The surface covered by this nanobody was a patch of strands and adjoining loops on a glutathione-specific gamma-glutamylcyclotransferase from a Paracoccaceae bacterium. It offered exposed backbone, hydrophobic side chains and several acidic groups, and the binder met it mainly through CDR3.

Target sequence: MNKSYFFGYGSLVNIHTHSYLPYEKANIAGWRRKWCYTKFRDTPFLSAHFVDHGQISGLIALVPNNDWSALDERENGYDRTKIPFYSDNNDGISEIQIYHVPDRNLSNYRSKKGIILSYLDCVIKGYLKQFGEEGVADFFETTDGWNCKIFNDRLNPIYPRHVELSPYERSLVDYYLKRAKKK

Starting nanobody: QVQLVESGGGLVQAGGSLRLSCAASGRTSGTYAMGWFRQAQGKEREFVATIDLGGGRTYYTNSVKGRFTISRDDATNTVYLQMNSLKPEDTAIYYCAAIRSMLFVSGSIYPNPVYWGQGTQVTVSS

Predicted complex (target, then binder):
């Protein structure tokens, strides 16, 4: 049986942004998240890339019937790549793919807007739900590229899958973001 | 770029021990986790053990836990598999592998081996 999964490490961890089932918590060694600028927007994309001692938490979820078309459209500007693996387990996972910004789409142009805060809010709410506050702290520790500007669009969110935050959730994002930017 | 050469296989009685070695050419410290896989005749190659970059964490398939120990010596670029309390079911060709990444899901490990050795035969007689 050929079951294809994605590995999500950003907004795909927020299960309210999609309906892919089943999903499970996962960790992948050899990878880190990184904010990077692209040719497409004035705001950075959250990407992932291979690094020696990296490890990131996220979710895997089934792509029904190996039909990636909707997910590819959602992740426009990214490529997906298979994480080739050898498995002696009989759990039915035959393929796992991860979205990343390919080198051809990268730009050295630095946006005046910076990271879309409504996007980060969506991501962190997802991590909080799946991994708790410790998982949120880990997200910031395992993501590179925090030395860019922040575009605070909370009053008029521009991220299509923006979410409402409780006062607690808002304070959590603000606290860790402030710490990450000082490093 | 990385070449892996296994040694230390052979014939051993059930209950006995063997130590496999894997000499790597090139530097694997800080770049690859390392692992052992095995393939019995007529079966698919299966994961046996991995050791993380820097040697801090080890992982084993259930059938070898408590009997097998993986270790690495980064100064000599060598990975070892100490196999104790051997059983006839452990008979296989054992392969060393360099692992670029590992996915962990619900206690299962999905290593991404990118370089393989040619293997060393281990035969456990009853």
């Amino acid at each position: 049986m050929n079951k294809s999964y994605f590995f999500g490490y950003g907004s795909l961890v927020n299960i309210h942004t999609h309906s892919y089932l089943p999903y499970e918590k996962a960790n992948i060694a050899g990878w880190r998240r990184k904010w990077c600028y692209t040719k497409f927007r004035d705001t950075p994309f959250l990407s992932a890339h291979f690094v020696d001692h990296g490890q990131i938490s996220g979710l895997i979820a089934l792509v029904p019937n190996n039909d990636w078309s909707a997910l590819d459209e959602r992740e426009n500007g990214y490529d997906r790549t298979k994480i080739p693996f050898y498995s002696d387990n009989n759990d039915g996972i035959s393929e796992i793919q991860i979205y990343h910004v390919p080198d051809r789409n990268l730009s050295n142009y630095r946006s005046k807007k910076g990271i879309i805060l409504s996007y980060l809010d969506c991501v962190i709410k997802g991590y909080l739900k799946q991994f708790g506050e410790e998982g949120v702290a880990d997200f910031f520790e395992t993501t590179d590229g925090w030395n860019c500007k922040i575009f605070n669009d909370r009053l008029n969110p521009i991220y299509p899958r923006h979410v409402e935050l409780s006062p607690y959730e808002r304070s959590l994002v603000d606290y860790y973001l402030k710490r990450a930017k000082k490093k | 770029q990385v070449q892996l050469v296994e040694s230390g296989g052979g014939l051993v009685q059930a209950g006995g021990s063997l130590r496999l070695s894997c000499a790597a050419s090139g530097r694997t410290s800080g770049t690859y986790a390392m692992g052992w896989f095995r393939q019995a005749q007529g079966k698919e190659r299966e994961f046996v053990a991995t050791i993380d970059l820097g040697g801090g964490r080890t992982y084993y398939t259930n059938s070898v836990k408590g009997r097998f120990t993986i270790s690495r010596d980064d100064a000599t670029n060598t990975v070892y598999l100490q196999m104790n309390s051997l059983k006839p079911e452990d008979t296989a060709i054992y392969y060393c592998a360099a692992i670029r990444s590992m996915l962990f899901v619900s206690g299962s490990i999905y290593p991404n081996p990118v370089y393989w050795g040619q293997g060393t035969q281990v035969t456990v007689s009853s």

Every structure and binding outcome described here was computed, and none was measured. Residues are numbered sequentially along each chain, not by an antibody scheme. All mutations were in the binder, and each variant was compared with the baseline, the best design up to that point.

The first variant changed phenylalanine 104 to leucine and serine 106 to aspartate, both in CDR3. Phe104 had rested against target Asn27, their backbones hydrogen-bonded, and Ser106 had hydrogen-bonded to target Glu24. The variant came out far behind in the prediction, with no reliable binding mode. An aspartate facing a glutamate might be repelled, but the lost ring could also have mattered.

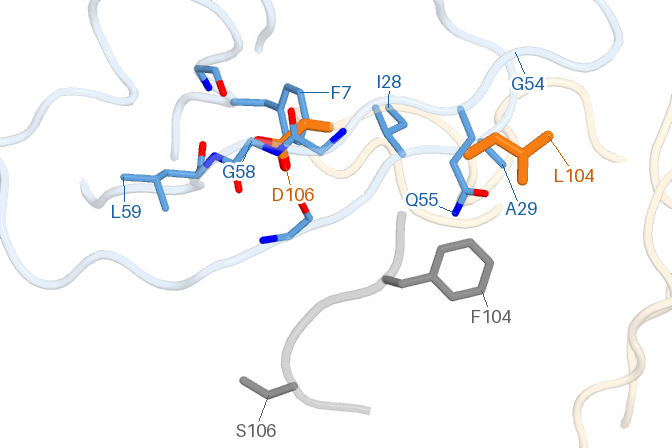
Phenylalanine 104 to leucine and serine 106 to aspartate, overlaid on the baseline pose near target Ala26, Ile28 and Ala29, with old side chains gray, new ones orange and target residues blue. The close-ups each come from a single predicted structure, whose polar contacts are dashed; some don't hold up in repeat predictions, and the text doesn't count them.

Phenylalanine 104 to isoleucine altered only the residue lying against target Asn27. This was a poorer predicted binder, and its placement was uncertain. Since isoleucine is also hydrophobic, the site probably preferred the shape of a flat ring.

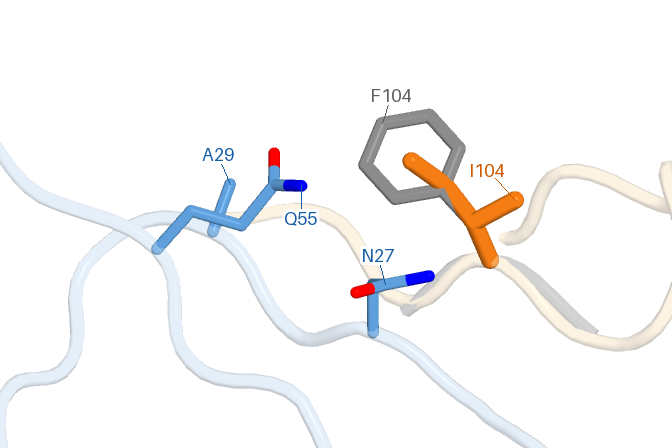
Phenylalanine 104 to isoleucine, with target Asn27, Ala29 and Gln55.

Tyrosine 110 to alanine removed a CDR3 ring that had contacted Phe85, Ser87 and Asp91 in a target loop and hydrogen-bonded to Asp91. The prediction put it far behind, without a dependable pose. A methyl group presumably covered too little of that loop.

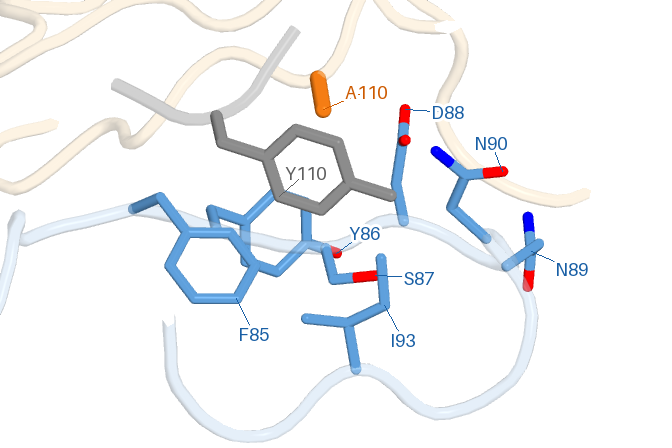
Tyrosine 110 to alanine, beside target Phe85, Ser87 and Ile93.

Serine 101 to threonine added a methyl group to a CDR3 residue that had only grazed target Ala29, Gly30, Trp31, Phe50 and Ile83. It came out ahead in the prediction and became the baseline. Thr101 nestled against target Ile83 and Phe85, suggesting that the methyl filled spare hydrophobic space. Nearby, binder Leu103 traded target Ile28 for Phe85 and Ile93, while binder Ser108 and Tyr110 lost their hydrogen bonds to target Asn89 and Asp91.

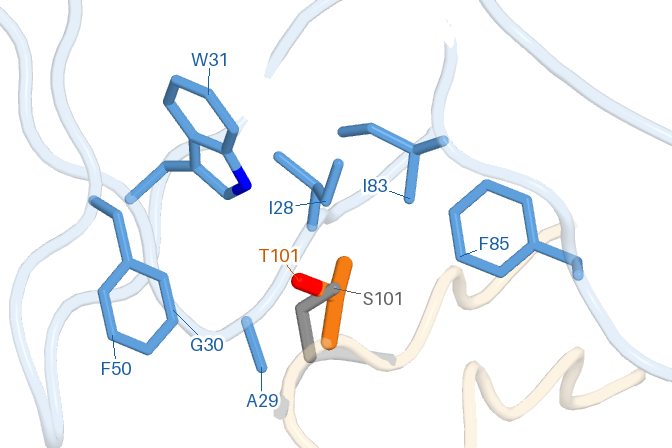
Serine 101 to threonine, among target Trp31, Phe50, Ile83 and Phe85.

Next came tyrosine 110 to asparagine, replacing a ring that now lay across target Phe85, Gly92 and Ile93. The result was a much poorer predicted binder that could not be placed with confidence. Asparagine could still form hydrogen bonds, so the missing ingredient was probably broad nonpolar contact.

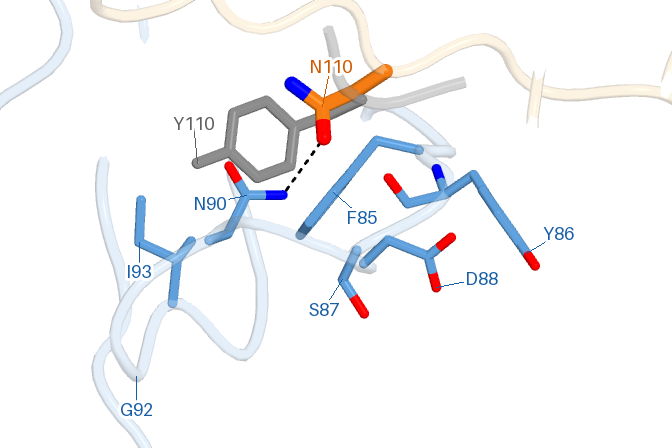
Tyrosine 110 to asparagine, near target Phe85, Gly92 and Ile93.

In CDR1, threonine 31 to isoleucine changed a residue that had leaned on target Asp52. This variant came out far ahead in the prediction and was carried forward. Ile31 hardly reached Asp52, binder Tyr32 gained contact with target Ala29, and binder Leu53 eased away from target His53. CDR1 may have settled differently, but these contacts did not explain so large a gain.

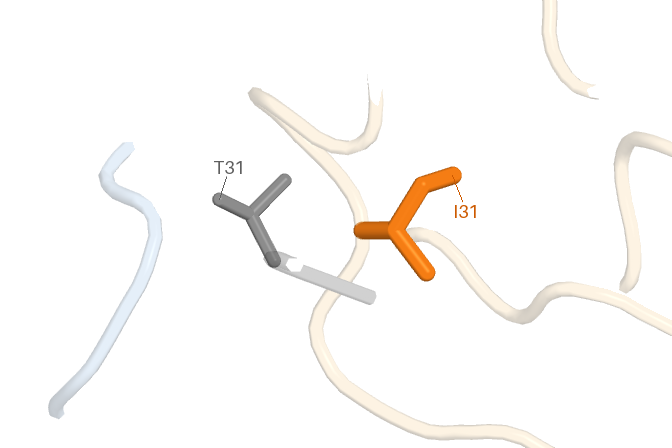
Threonine 31 to isoleucine, with the old binder overlaid on the new pose and no target residue near enough to draw.

Arginine 57 to serine, in CDR2, was paired with proline 111 to alanine, in CDR3. Arg57 had no consistent partner in the baseline, whereas Pro111 touched target Tyr86 and shared a backbone hydrogen bond with it. The pair made a better predicted binder, and both mutations were kept. Ser57 also lacked a steady partner, and Ala111 retained the backbone bond. Binder Phe47 reached target Ser87, and binder Thr101 and Leu103 met target Ile28, although some contacts with target Ala29 and Ile93 disappeared. Removing the rigid proline may have let the loop adjust, but neither mutation could be credited alone.

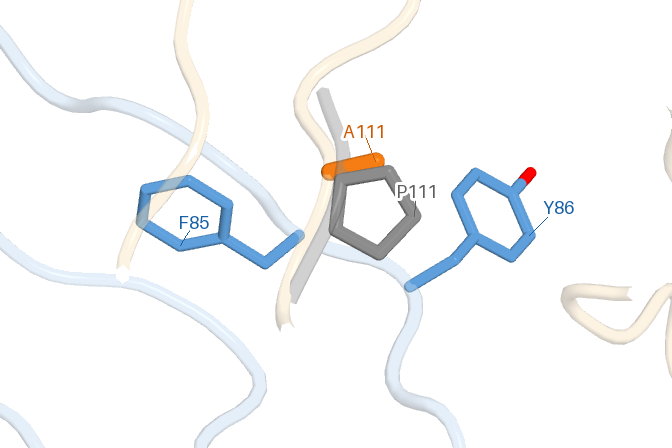
Proline 111 to alanine, with target Phe85 and Tyr86.

Asparagine 112 to tyrosine enlarged a CDR3 residue that had touched target Ile83 and Phe85 and hydrogen-bonded to the backbone of target Pro84. The prediction was essentially unchanged, so the baseline stood. Tyr112 lay against all three residues without the hydrogen bond, perhaps an even exchange.

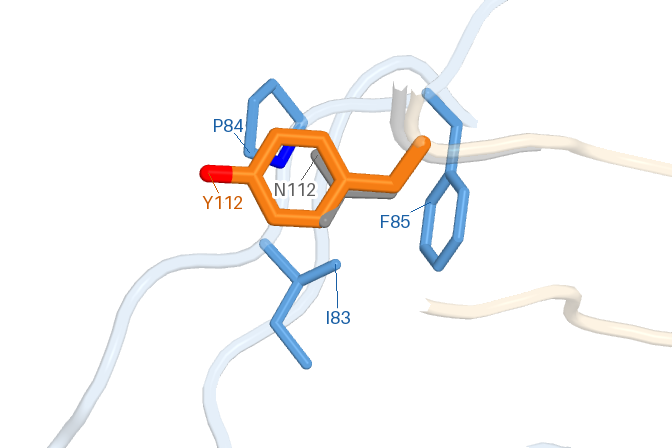
Asparagine 112 to tyrosine, with target Ile83, Pro84 and Phe85.

Leucine 53 to histidine altered a CDR2 residue that had only skimmed target His53. It came out level in the prediction and was not adopted. The new histidine just reached target Asp52, probably too lightly to matter.

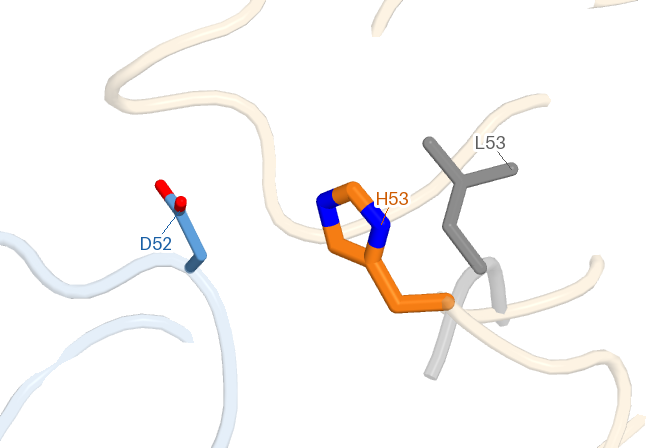
Leucine 53 to histidine, with target Asp52.

Tyrosine 110 to aspartate placed an acid where the ring had spanned target Phe85, Ser87, Gly92 and Ile93. This variant fell far behind in the prediction. Asp110 still touched Phe85 and hydrogen-bonded to Ser87, but it lost Gly92 and Ile93 and sat close to target Asp88. Charge repulsion likely compounded the loss of the ring.

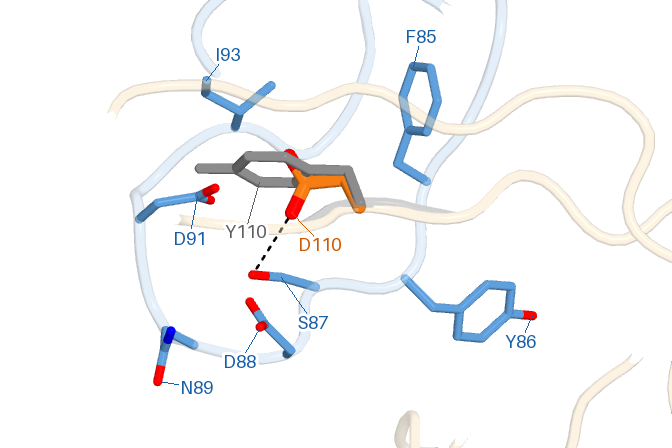
Tyrosine 110 to aspartate, near target Phe85, Ser87, Asp88 and Ile93.

Leucine 103 to arginine came together with serine 108 to glutamate. Leu103 had sat among target Phe7, Ile28, Phe85 and Ile96, and Ser108 was again hydrogen-bonded to target Asn89. The variant was a far poorer predicted binder, with no settled orientation. Burying arginine in a hydrophobic cluster would be costly, and glutamate might be repelled by the acidic target loop, but the two effects were not separated.

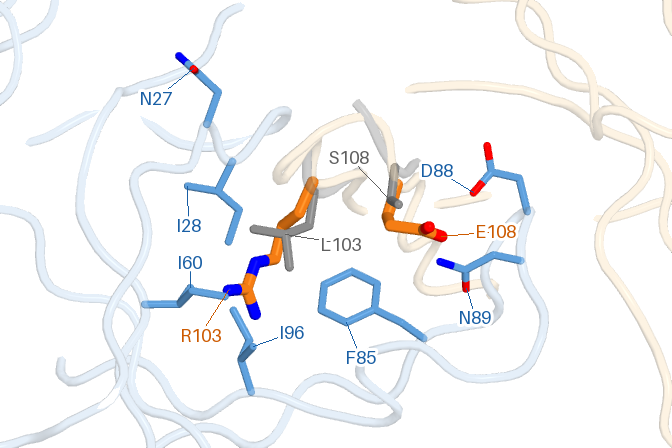
Leucine 103 to arginine and serine 108 to glutamate, overlaid on the baseline pose near target Ile28, Phe85, Asn89 and Ile96.

Another CDR3 variant combined glycine 107 to proline with tyrosine 110 to isoleucine. Gly107 had brushed target Asp88, while Tyr110 covered target Phe85, Ser87, Gly92 and Ile93. It came out far behind in the prediction, and no trustworthy pose emerged. Losing the ring fitted the earlier results at 110, though proline may also have distorted the loop.

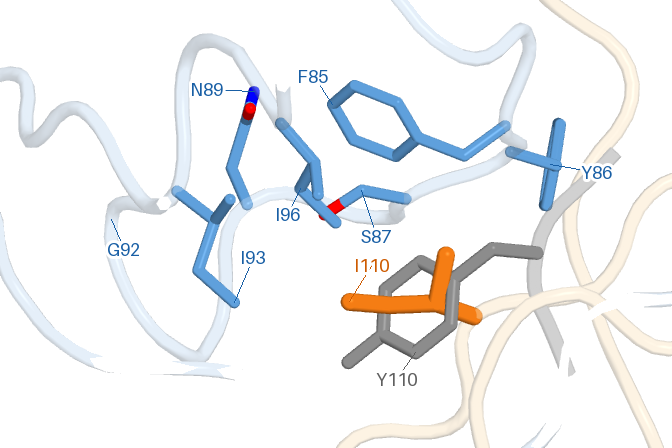
Tyrosine 110 to isoleucine, near target Phe85, Ser87, Gly92 and Ile93.

Glycine 54 to proline stiffened CDR2 at a point in faint contact with target His53. Predicted binding stayed about the same, and the glycine was retained. Pro54 fitted against that histidine, but the added contact apparently brought little net benefit.

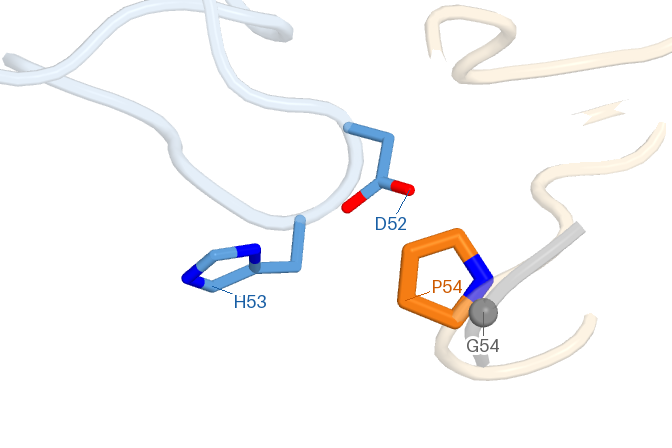
Glycine 54 to proline, with target Asp52 and His53.

Serine 29 to lysine put a positive charge on a CDR1 residue that had scarcely met target Asp52. The variant came out neither ahead nor behind in the prediction, leaving the baseline in place. Lys29 remained just as marginal, with no salt bridge evident, perhaps because it stayed exposed to solvent.

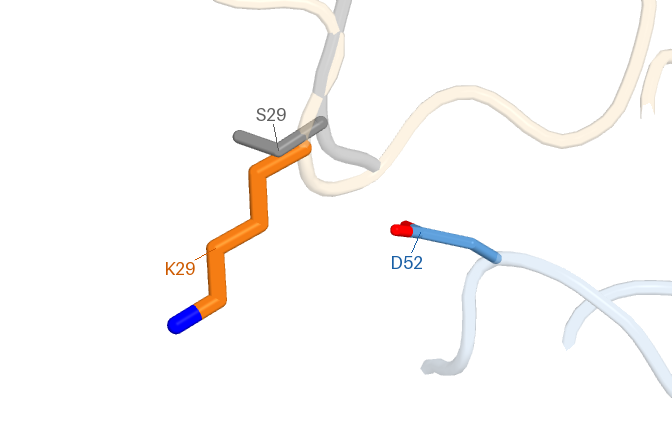
Serine 29 to lysine, with target Asp52.

Threonine 101 to serine was joined by valine 114 to aspartate. Thr101 had contacted target Ile28, Ile83 and Phe85 and hydrogen-bonded to target Trp31, while Val114 had no regular target contact. This was a much poorer predicted binder, of uncertain pose. Giving up the helpful methyl probably contributed, and Asp114 may have unsettled CDR3 itself.

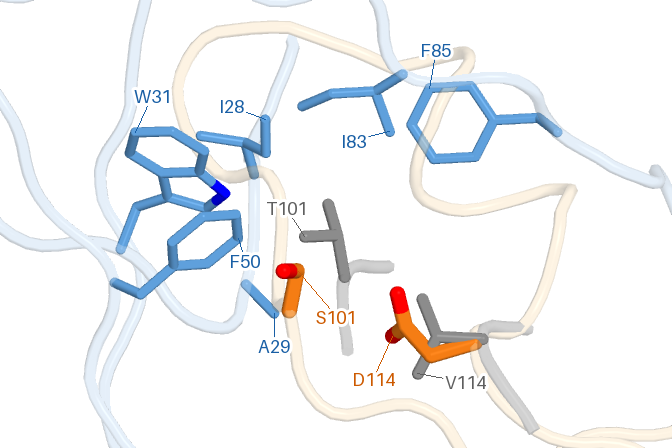
Threonine 101 to serine and valine 114 to aspartate, overlaid on the baseline pose near target Ile28, Trp31, Ile83 and Phe85.

Phenylalanine 104 to tryptophan set a larger ring at the position facing target Asn27. It came out behind in the prediction. Trp104 kept the backbone bond and the contact with Asn27 and also reached target Ala29, while binder Tyr32 lost touch with target His53. The extra bulk may have crowded its neighbours; together with the isoleucine result, this suggested a site selective for both size and shape.

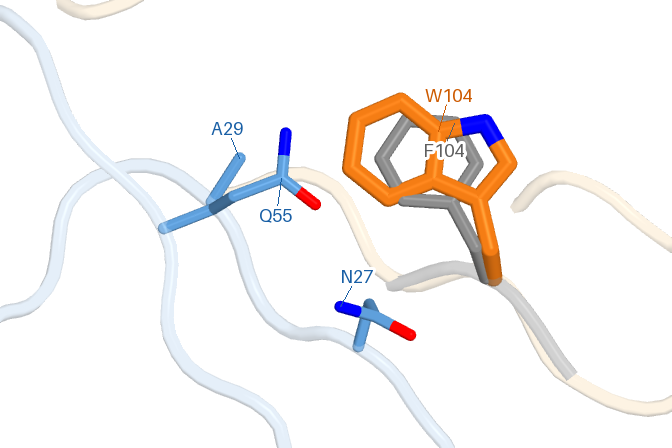
Phenylalanine 104 to tryptophan, with target Asn27, Ala29 and Gln55.

Threonine 101 to leucine was combined with asparagine 112 to threonine. Both old residues had touched target Ile83 and Phe85, with Thr101 hydrogen-bonded to target Trp31 and Asn112 to the target backbone at Pro84. The prediction left this variant far behind. Both hydrogen bonds vanished, Leu101 lay against target Gly30, Trp31, Phe50 and Ile83, and binder Leu103 lost target Phe7 and Ile28. Leucine may have overfilled its space and displaced Leu103, though Thr112 could share the blame.

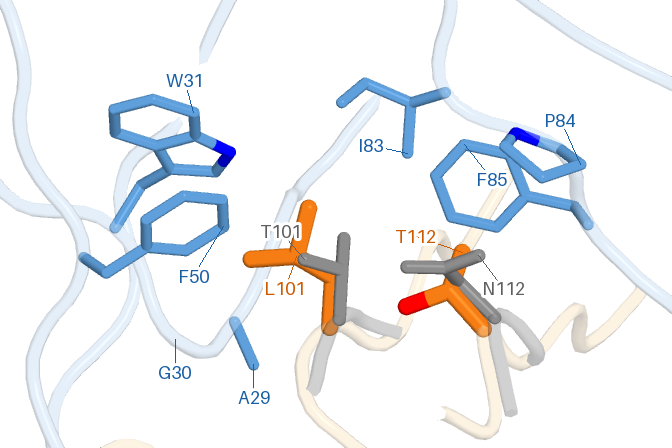
Threonine 101 to leucine and asparagine 112 to threonine, near target Trp31, Phe50, Ile83, Pro84 and Phe85.

The best design overall carried threonine 31 to isoleucine, arginine 57 to serine, serine 101 to threonine and proline 111 to alanine. It was a far better predicted binder than the starting nanobody, with a confidently modelled interface.

Final nanobody: QVQLVESGGGLVQAGGSLRLSCAASGRTSGIYAMGWFRQAQGKEREFVATIDLGGGSTYYTNSVKGRFTISRDDATNTVYLQMNSLKPEDTAIYYCAAIRTMLFVSGSIYANPVYWGQGTQVTVSS

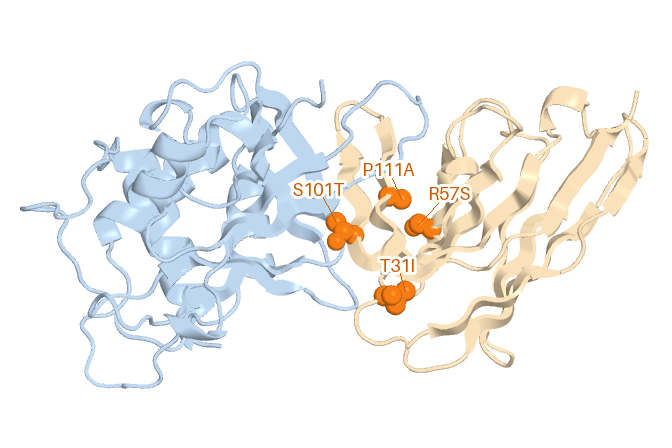
The final complex, with the target pale blue, the binder pale orange and side chains differing from the start as orange spheres.

On this target, the predictions favored a CDR3 that hydrogen-bonded backbone to backbone, binder Met102 and Phe104 with target Ala29 and Asn27, and binder Ile109 and Ala111 with target Asp88 and Tyr86. Framework Phe37, Arg45 and Trp116 also gathered around target Tyr86. Among binder side chains, the clearest preferences were tyrosine at 110 across target Phe85 and Ile93, phenylalanine at 104 against target Asn27, and threonine at 101, small enough for its niche yet offering both a methyl and a hydroxyl. Isoleucine at 31 was strongly favored for unclear reasons, and Ser57 and Ala111 were favored as a pair. Evidence from double mutations was consistent with keeping Leu103 in the target's hydrophobic cluster and neutral hydrogen-bonding serines at 106 and 108. The substitutions tried alone at binder positions 29, 53, 54 and 112 made little difference. The predictions argued against removing the ring at 110 or resizing the one at 104 and, less directly, against bulk at 101, charge at 103, and acids facing target Glu24 or Asp88.